# Designing a minibinder against an Archangiaceae thioredoxin family protein

Target sequence: MPGKVTVFDFYADWCPPCRKVDAHMFALLNARRDIAYRKLNVVSWDSPLAKRHLGQVENLPYLVVYGKDGKLVRTVKGFDLAALDAALAEGGAR

Starting binder sequence: LLHIKKADGVTIMVRILNDQEALVTIIDGKKTVKVIVKNNGREIVKLSKKKTVTAVMKNRVVMVTLKVGKRVYQLLAAEGVEVEDEDQ

Structure prediction before any mutation:
Amino acid sequence: MPGKVTVFDFYADWCPPCRKVDAHMFALLNARRDIAYRKLNVVSWDSPLAKRHLGQVENLPYLVVYGKDGKLVRTVKGFDLAALDAALAEGGAR
Amino acid sequence: LLHIKKADGVTIMVRILNDQEALVTIIDGKKTVKVIVKNNGREIVKLSKKKTVTAVMKNRVVMVTLKVGKRVYQLLAAEGVEVEDEDQ
């Protein structure tokens, strides 16, 4: 967390776009050492984690990015690699 | 560090050994298969006609894909990656 951009990735195995995020993160983790990547498997829509966060947002993947300063950069709702990349760049600059 | 994924009765474990190699262990019922995936390498293990595991590694990051019929599961293993399951 300190000195790193932290990405929380709420995902499920039944979510094909979530696998595309994994592929994107595979490339990023190869290129950067300043990312802490925390993946949270919601398992189903009935889980407490899904009800708390994802019942209100309708879709996976659901990503939350914190900058190196520990402050929230943004939440990326749904599959949007451009938004994720922008959040990572902003979080890394801080 | 040992990264573990369980899906459809298959257990996949990944241990990154060094910058060049990772040990992928696959348990499917009574079958256990161990393979070394090398940096910039790819390993494919057919467990049965409908069950295939593919492991790729690049720079200390490993992605393992398990296909069981039409279902697809993935495990991303790397230093700095943590996975939480609500049932853990």

All structures and binding outcomes described here came from computation, and none was measured.

## The helix face and the exposed strand

The first mutant carried V56F, which appeared in the model to enhance binding, and it became the reference. The starting binder had no reliable placement on the target, whereas the new Phe56 lay against the target's helical Phe26. Contact between these aromatic rings may have helped the binder settle.

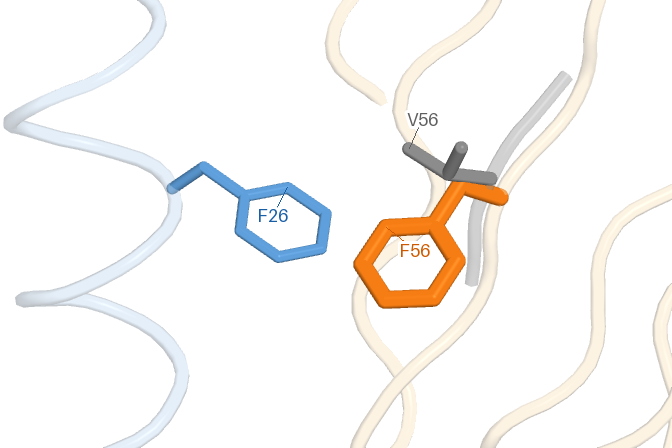
V56F beside target Phe26, with the old side chain in gray, the new one in orange and target residues in blue. In every panel, a dashed line is a polar contact in that particular model; the description keeps to bonds found in a majority of the models.

Together, E84I and D85Q were predicted to be favorable for binding, and both were kept. Like the glutamate before it, binder Ile84 made backbone hydrogen bonds with target Lys39 and Asn41, but its hydrophobic side chain also reached Leu40. Where Asp85 had only rested against target Asn41, Gln85 hydrogen-bonded to it and touched Val43 too. These gains apparently outweighed a lost hydrogen bond from binder Glu86 to the target's Leu49 backbone.

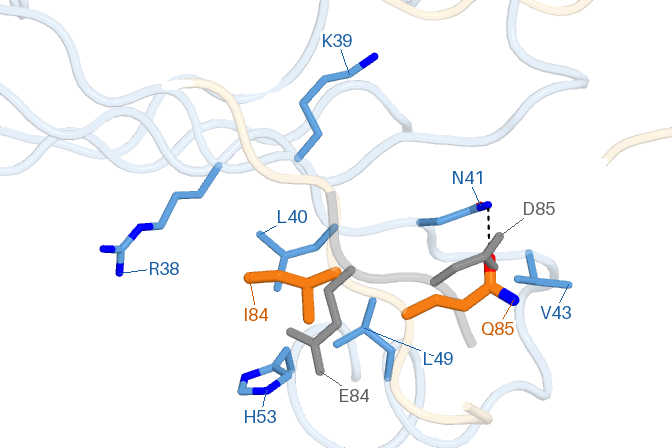
E84I and D85Q with the target strand from Arg38 to Asn41, and Val43.

With N59G and G80N, the binder likely ranked above the reference, and replaced it. The contacts did not explain why. Gly59 gave up the hydrogen bonds that Asn59 had made to target Asn30, and binder Lys58 lost its packing there, while Asn80 preserved the backbone pairing with target Tyr37.

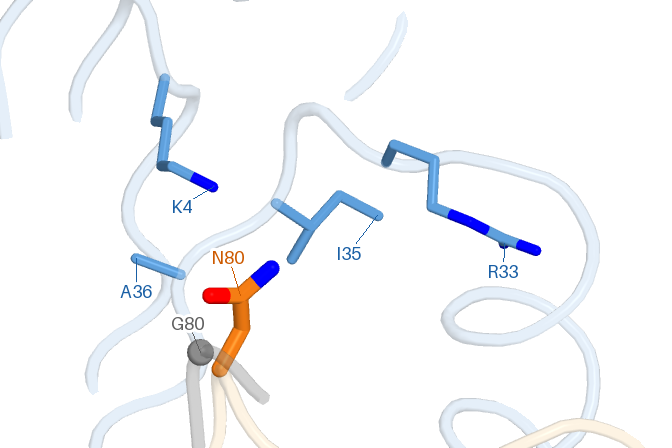
G80N near target Arg33, Ile35 and Ala36.

The M57G and V83Q mutant had higher predicted affinity and became the next reference. Met57 had made no lasting contact, and Gly57 only grazed target Phe26. Gln83 lost the valine's packing on target Tyr11 and most of that on Lys39. The gains lay elsewhere: binder Lys58 met target Asn30, Met63 met Ala23, and Gln74 hydrogen-bonded to Asp22. The pair may have let the binder sit better against the helix.

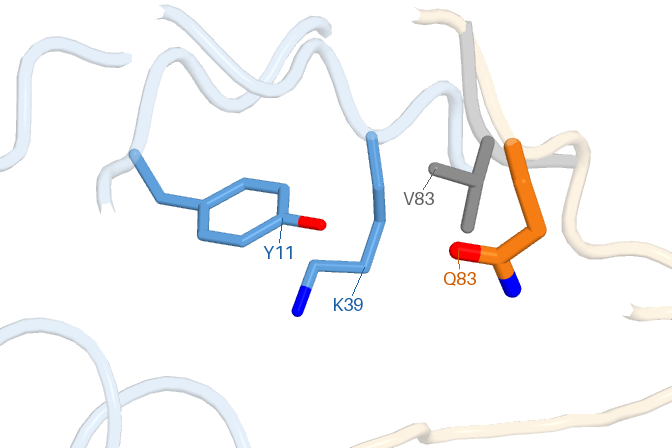
V83Q with target Tyr11 and Lys39.

## The binder's sheet and its contacts with the helix

When V14A and I44K were modeled, they appeared to impair binding and were dropped. Neither binder position touched the target steadily, before or after. Binder Arg60 took over a backbone hydrogen bond to target Asn30 from Lys58, which also lost its packing there, and Val81 left target Lys39. Removing hydrophobic bulk from two strands may have disturbed the sheet supporting the interface.

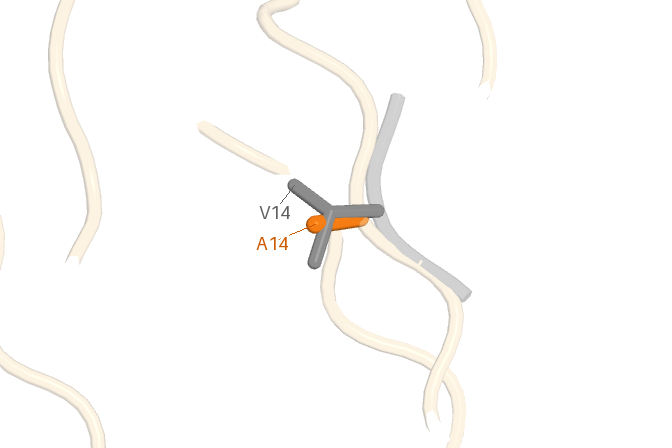
V14A, with no target residue close enough to draw.

V33I with F56T was predicted to be neutral for binding, so the reference stood. Binder position 33 stayed out of the interface, and Thr56 still touched target Phe26, suggesting that an aromatic ring was dispensable in this background. Binder Arg60 gained a backbone hydrogen bond to target Asn30, while Lys58, Met63 and Val81 each lost some packing.

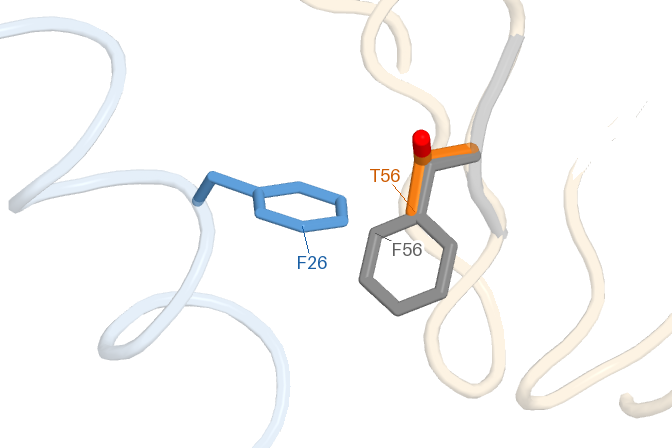
F56T beside target Phe26.

## The strand pairing and its flanks

With V72I, E82H and I84M, the binder likely ranked below the reference, which was retained. Ile72 touched target Arg19 as valine had. His82 preserved the backbone pairing but lost the glutamate's salt bridge to target Arg38, as expected of a mostly uncharged side chain. Met84 still packed on target Arg38 and Leu40 but lost its backbone hydrogen bond to Asn41. Binder Gln85 also let go of Asn41, and Met63 of Ala23. The strand pairing seemed to fray, though no single change could be blamed.

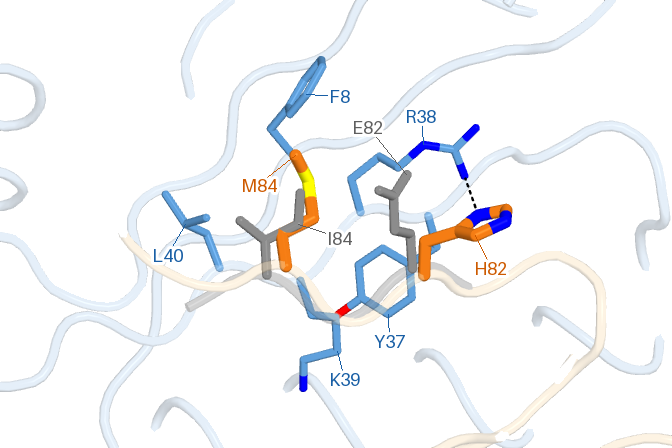
I84M and E82H along target Tyr37, Arg38, Lys39 and Leu40.

N80V sharply reduced predicted affinity and was rejected. In the reference, binder Asn80 hydrogen-bonded to the backbone of target Ile35 and paired backbone to backbone with Tyr37. With valine, the binder had no dependable placement. Valine lacks a polar side chain and, being branched near the backbone, tolerates fewer loop conformations than asparagine or the original glycine. Either property could have mattered.

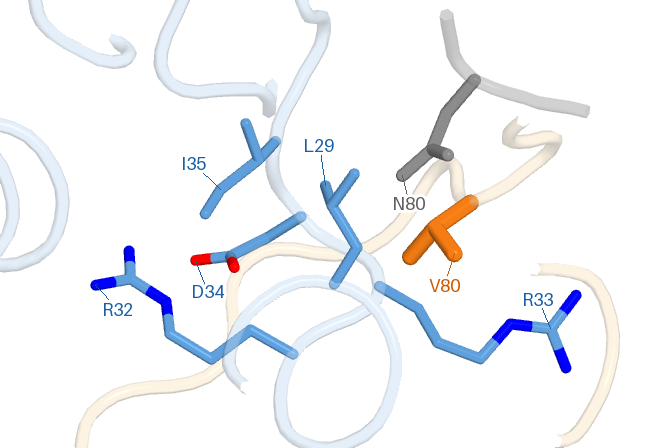
N80V laid onto the reference pose, near target Leu29, Arg33 and Ile35.

## Around Asp22, Asp13 and Arg38

In the model, M63V and Q74I appeared to impair binding severely, and neither was kept. Binder Met63 had stretched across target Asp22, Ala23 and Phe26, while Gln74 had packed on Arg19 and hydrogen-bonded to its backbone and to Asp22. Neither replacement held a contact, the binder shifted, and its Leu76 left target Met25. Valine probably lacked the reach, and isoleucine could not supply the amide's hydrogen bonds.

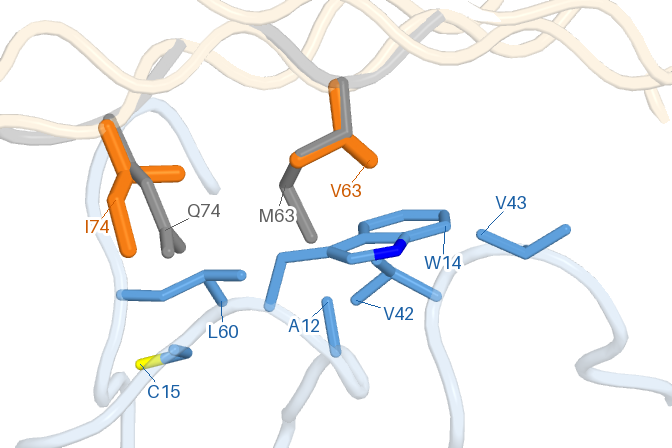
Q74I and M63V, with the old binder laid onto the new pose near target Trp14, Cys15 and Val43.

K5R with E82D was predicted to be strongly unfavorable for binding and was discarded, although both changes conserved charge. Binder Arg5 kept the salt bridge to target Asp13 but lost the lysine's hydrogen bond to Tyr11. Asp82 kept all the glutamate's contacts, including the Arg38 salt bridge. Binder Val81 lost its packing on target Lys39, and Gln85 its hydrogen bond to Asn41. The shorter acid or the bulkier base may have strained the strand pairing, but the contacts only partly explained so large a drop.

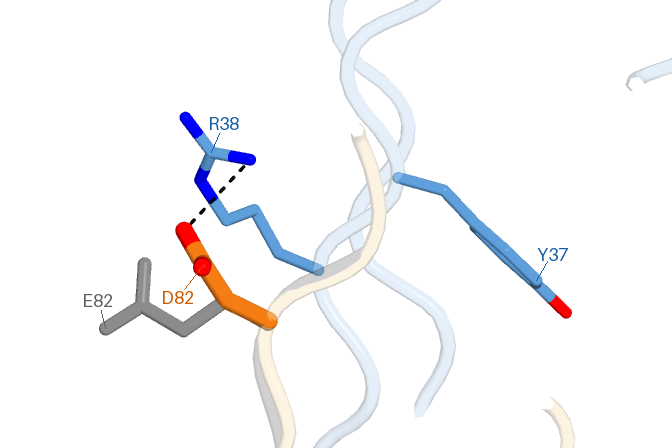
E82D with target Tyr37 and Arg38.

## The periphery

With Q20N and D87E, the binder likely ranked alongside the reference, which stayed in place. Binder position 20 remained clear of the target, and the longer Glu87 merely brushed target Pro48. Binder Arg60 moved away from the like-charged target Arg33, with no evident benefit.

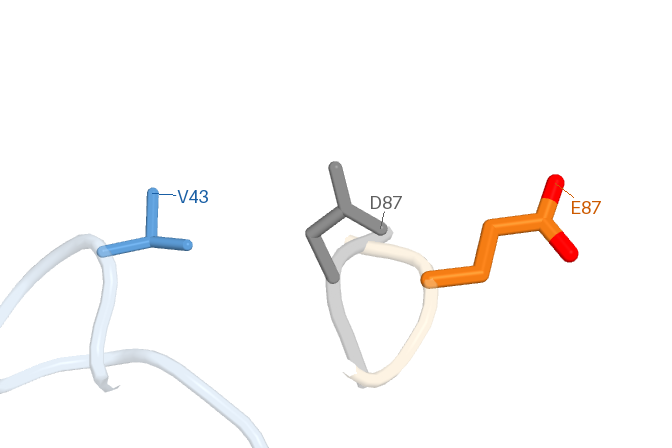
D87E near target Val43.

The mutant combining I26V, K50D and F56T was affinity-neutral in the prediction and was not adopted. Binder positions 26 and 50 made no lasting contact in either form, and Thr56 again touched target Phe26. Binder Arg60 replaced Lys58 at target Asn30, and Met63 lost Ala23, apparently at little net cost.

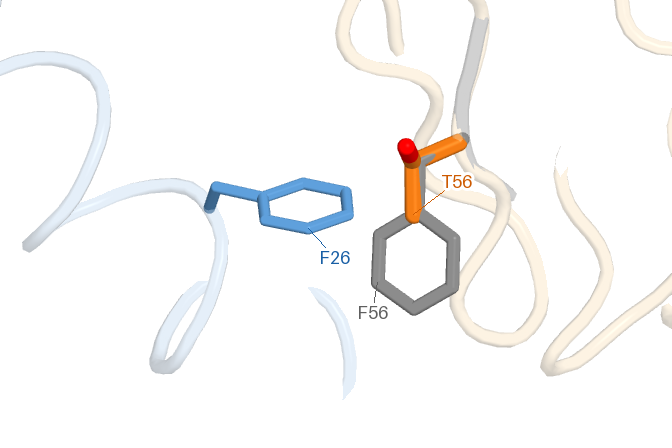
F56T with target Phe26.

## The contacts at Ala23 and Asn41

Modeling M63A with Q85Y suggested greatly impaired binding, and the pair was set aside. Binder Ala63 still touched target Phe26 but no longer reached Asp22 or Ala23, and Gln74 lost its hydrogen bond to Asp22. Tyr85 made none of the glutamine's contacts with target Asn41 and Val43, and binder Ile84 lost its backbone bond to Asn41. The helix and strand contacts thus suffered together.

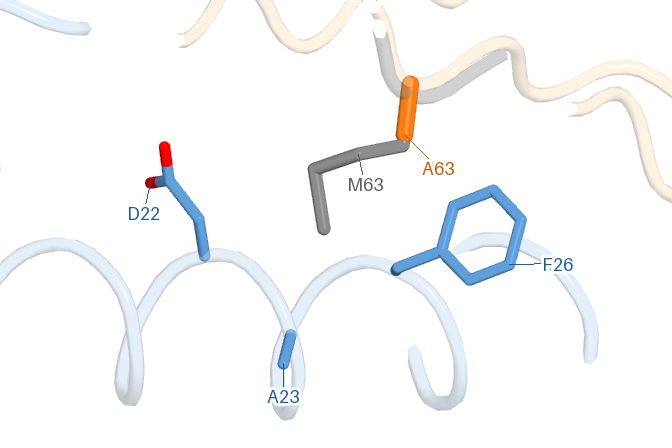
M63A facing target Asp22, Ala23 and Phe26.

Q85S with D87E was predicted to be unfavorable for binding and was not kept. Binder Ser85 held neither target Asn41 nor Val43, and Glu87 made no lasting contact. Because D87E had been tolerated earlier, serine was the likelier cause. It was polar, but presumably too short to do the glutamine's job.

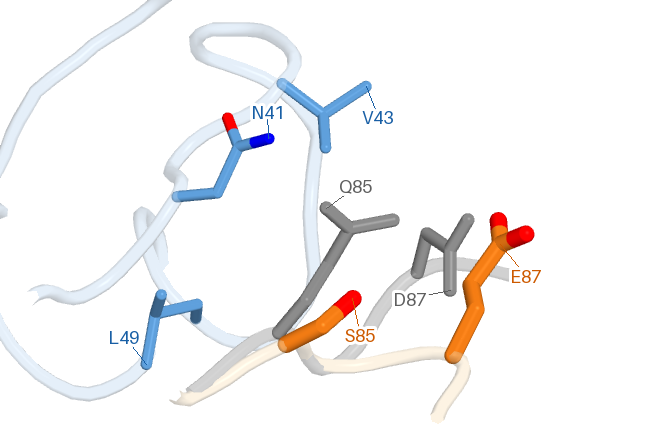
Q85S and D87E near target Asn41, Val43 and Leu49.

## The scaffold, the loops and the Phe26 patch

With I26V alone, the binder likely ranked level with the reference, which was left unchanged. Neither side chain engaged the target, and the binder's strand seemed to tolerate the loss of a methyl group.

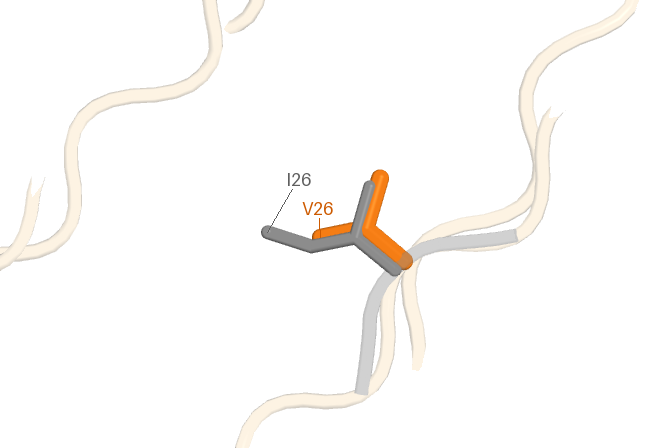
I26V, with no target residue near enough to show.

V61F, Q74Y and N80V together caused a large fall in predicted affinity and were rejected. No reliable complex emerged. Binder Val61 had nestled against target Phe26, Leu29 and Asn30, and Gln74 had bonded to Arg19 and Asp22, so aromatic rings may have crowded these sites. However, N80V alone had already abolished the placement, so the other changes could not be judged.

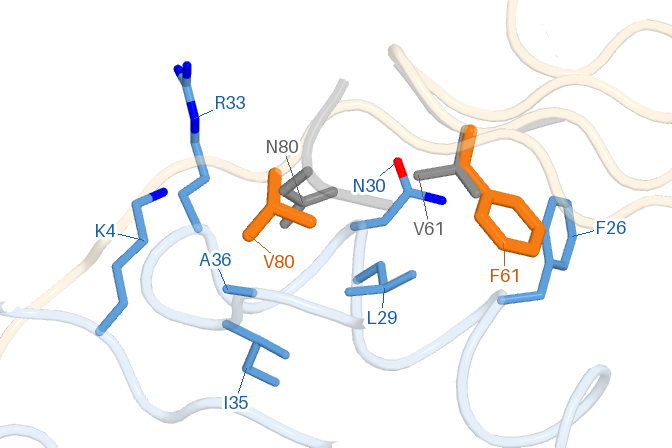
N80V and V61F laid onto the reference pose, near target Phe26, Leu29, Asn30 and Ile35.

When K5R and G59L were modeled, binding appeared badly impaired, and the reference was kept. The binder again had no dependable placement. Its Lys5 had bonded to target Tyr11 and Asp13, while Gly59 had only grazed Asn30. Leucine may have suited that loop less well than glycine or asparagine, but K5R had also appeared in an earlier large drop, and neither was tested alone.

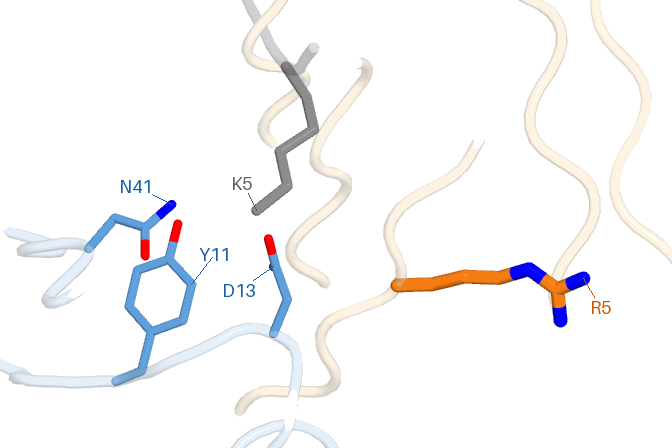
K5R laid onto the reference pose, with target Tyr11, Asp13 and Asn41.

F56T, E79D and D87E were together predicted to be favorable for binding and were carried forward. Thr56 maintained the contact with target Phe26, binder position 79 stayed clear of the target, and Glu87 brushed Pro48. Binder Leu76 gained hydrophobic packing on target Leu29, and Arg60 a backbone hydrogen bond to Asn30, while Lys58 lost its packing there. F56T and D87E had each appeared in neutral mutants, so E79D or the combination may have improved the fit indirectly.

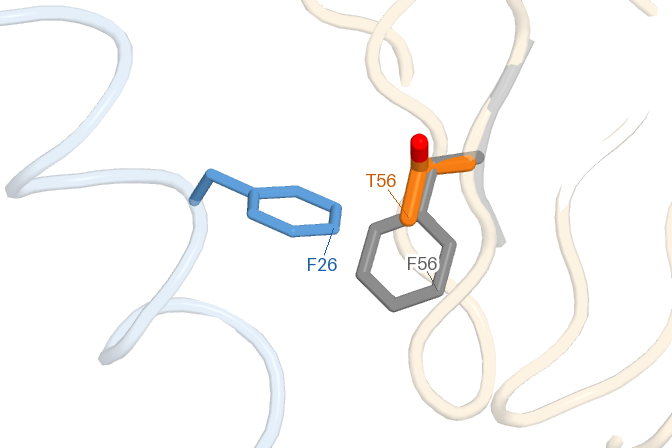
F56T against target Phe26.

## What the target wants from a binder

That last mutant was the best overall, with a confidently modeled interface and far better predicted binding than the starting binder.

Final binder sequence: LLHIKKADGVTIMVRILNDQEALVTIIDGKKTVKVIVKNNGREIVKLSKKKTVTATGKGRVVMVTLKVGKRVYQLLAADNVEQIQEEQ

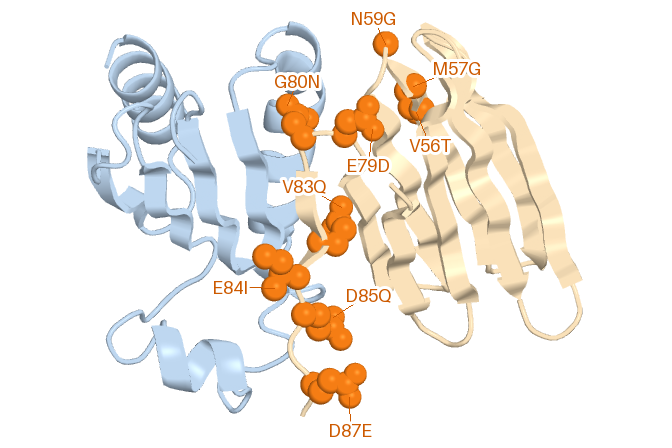
The final complex, with the target in pale blue, the binder in pale orange and side chains that differ from the start as orange spheres.

The predictions favored a binder strand paired with the target's backbone at Tyr37, Lys39 and Asn41. Along it, they favored Asn80 bonding to target Ile35, Val81 packing on Tyr37 and Lys39, acidic Glu82 opposite Arg38, hydrophobic Ile84 against Leu40, and the long amide of Gln85 reaching Asn41 and Val43. Binder Glu86 added a salt bridge to target Arg52, and Lys5 one to Asp13.

On the helix, they favored nonpolar cover for target Phe26 and its neighbors from binder Val61, Leu76 and the long Met63, with polar Gln74 bonding to Asp22. Position 56 accepted either phenylalanine or threonine.

The clearest thing to avoid was valine at binder position 80. Mutants that shortened Met63, replaced Gln74, Glu82 or Gln85, or carried K5R also had weaker predicted binding, though each bore other changes too. Conserving charge was no guarantee of safety, and neither was staying outside the interface.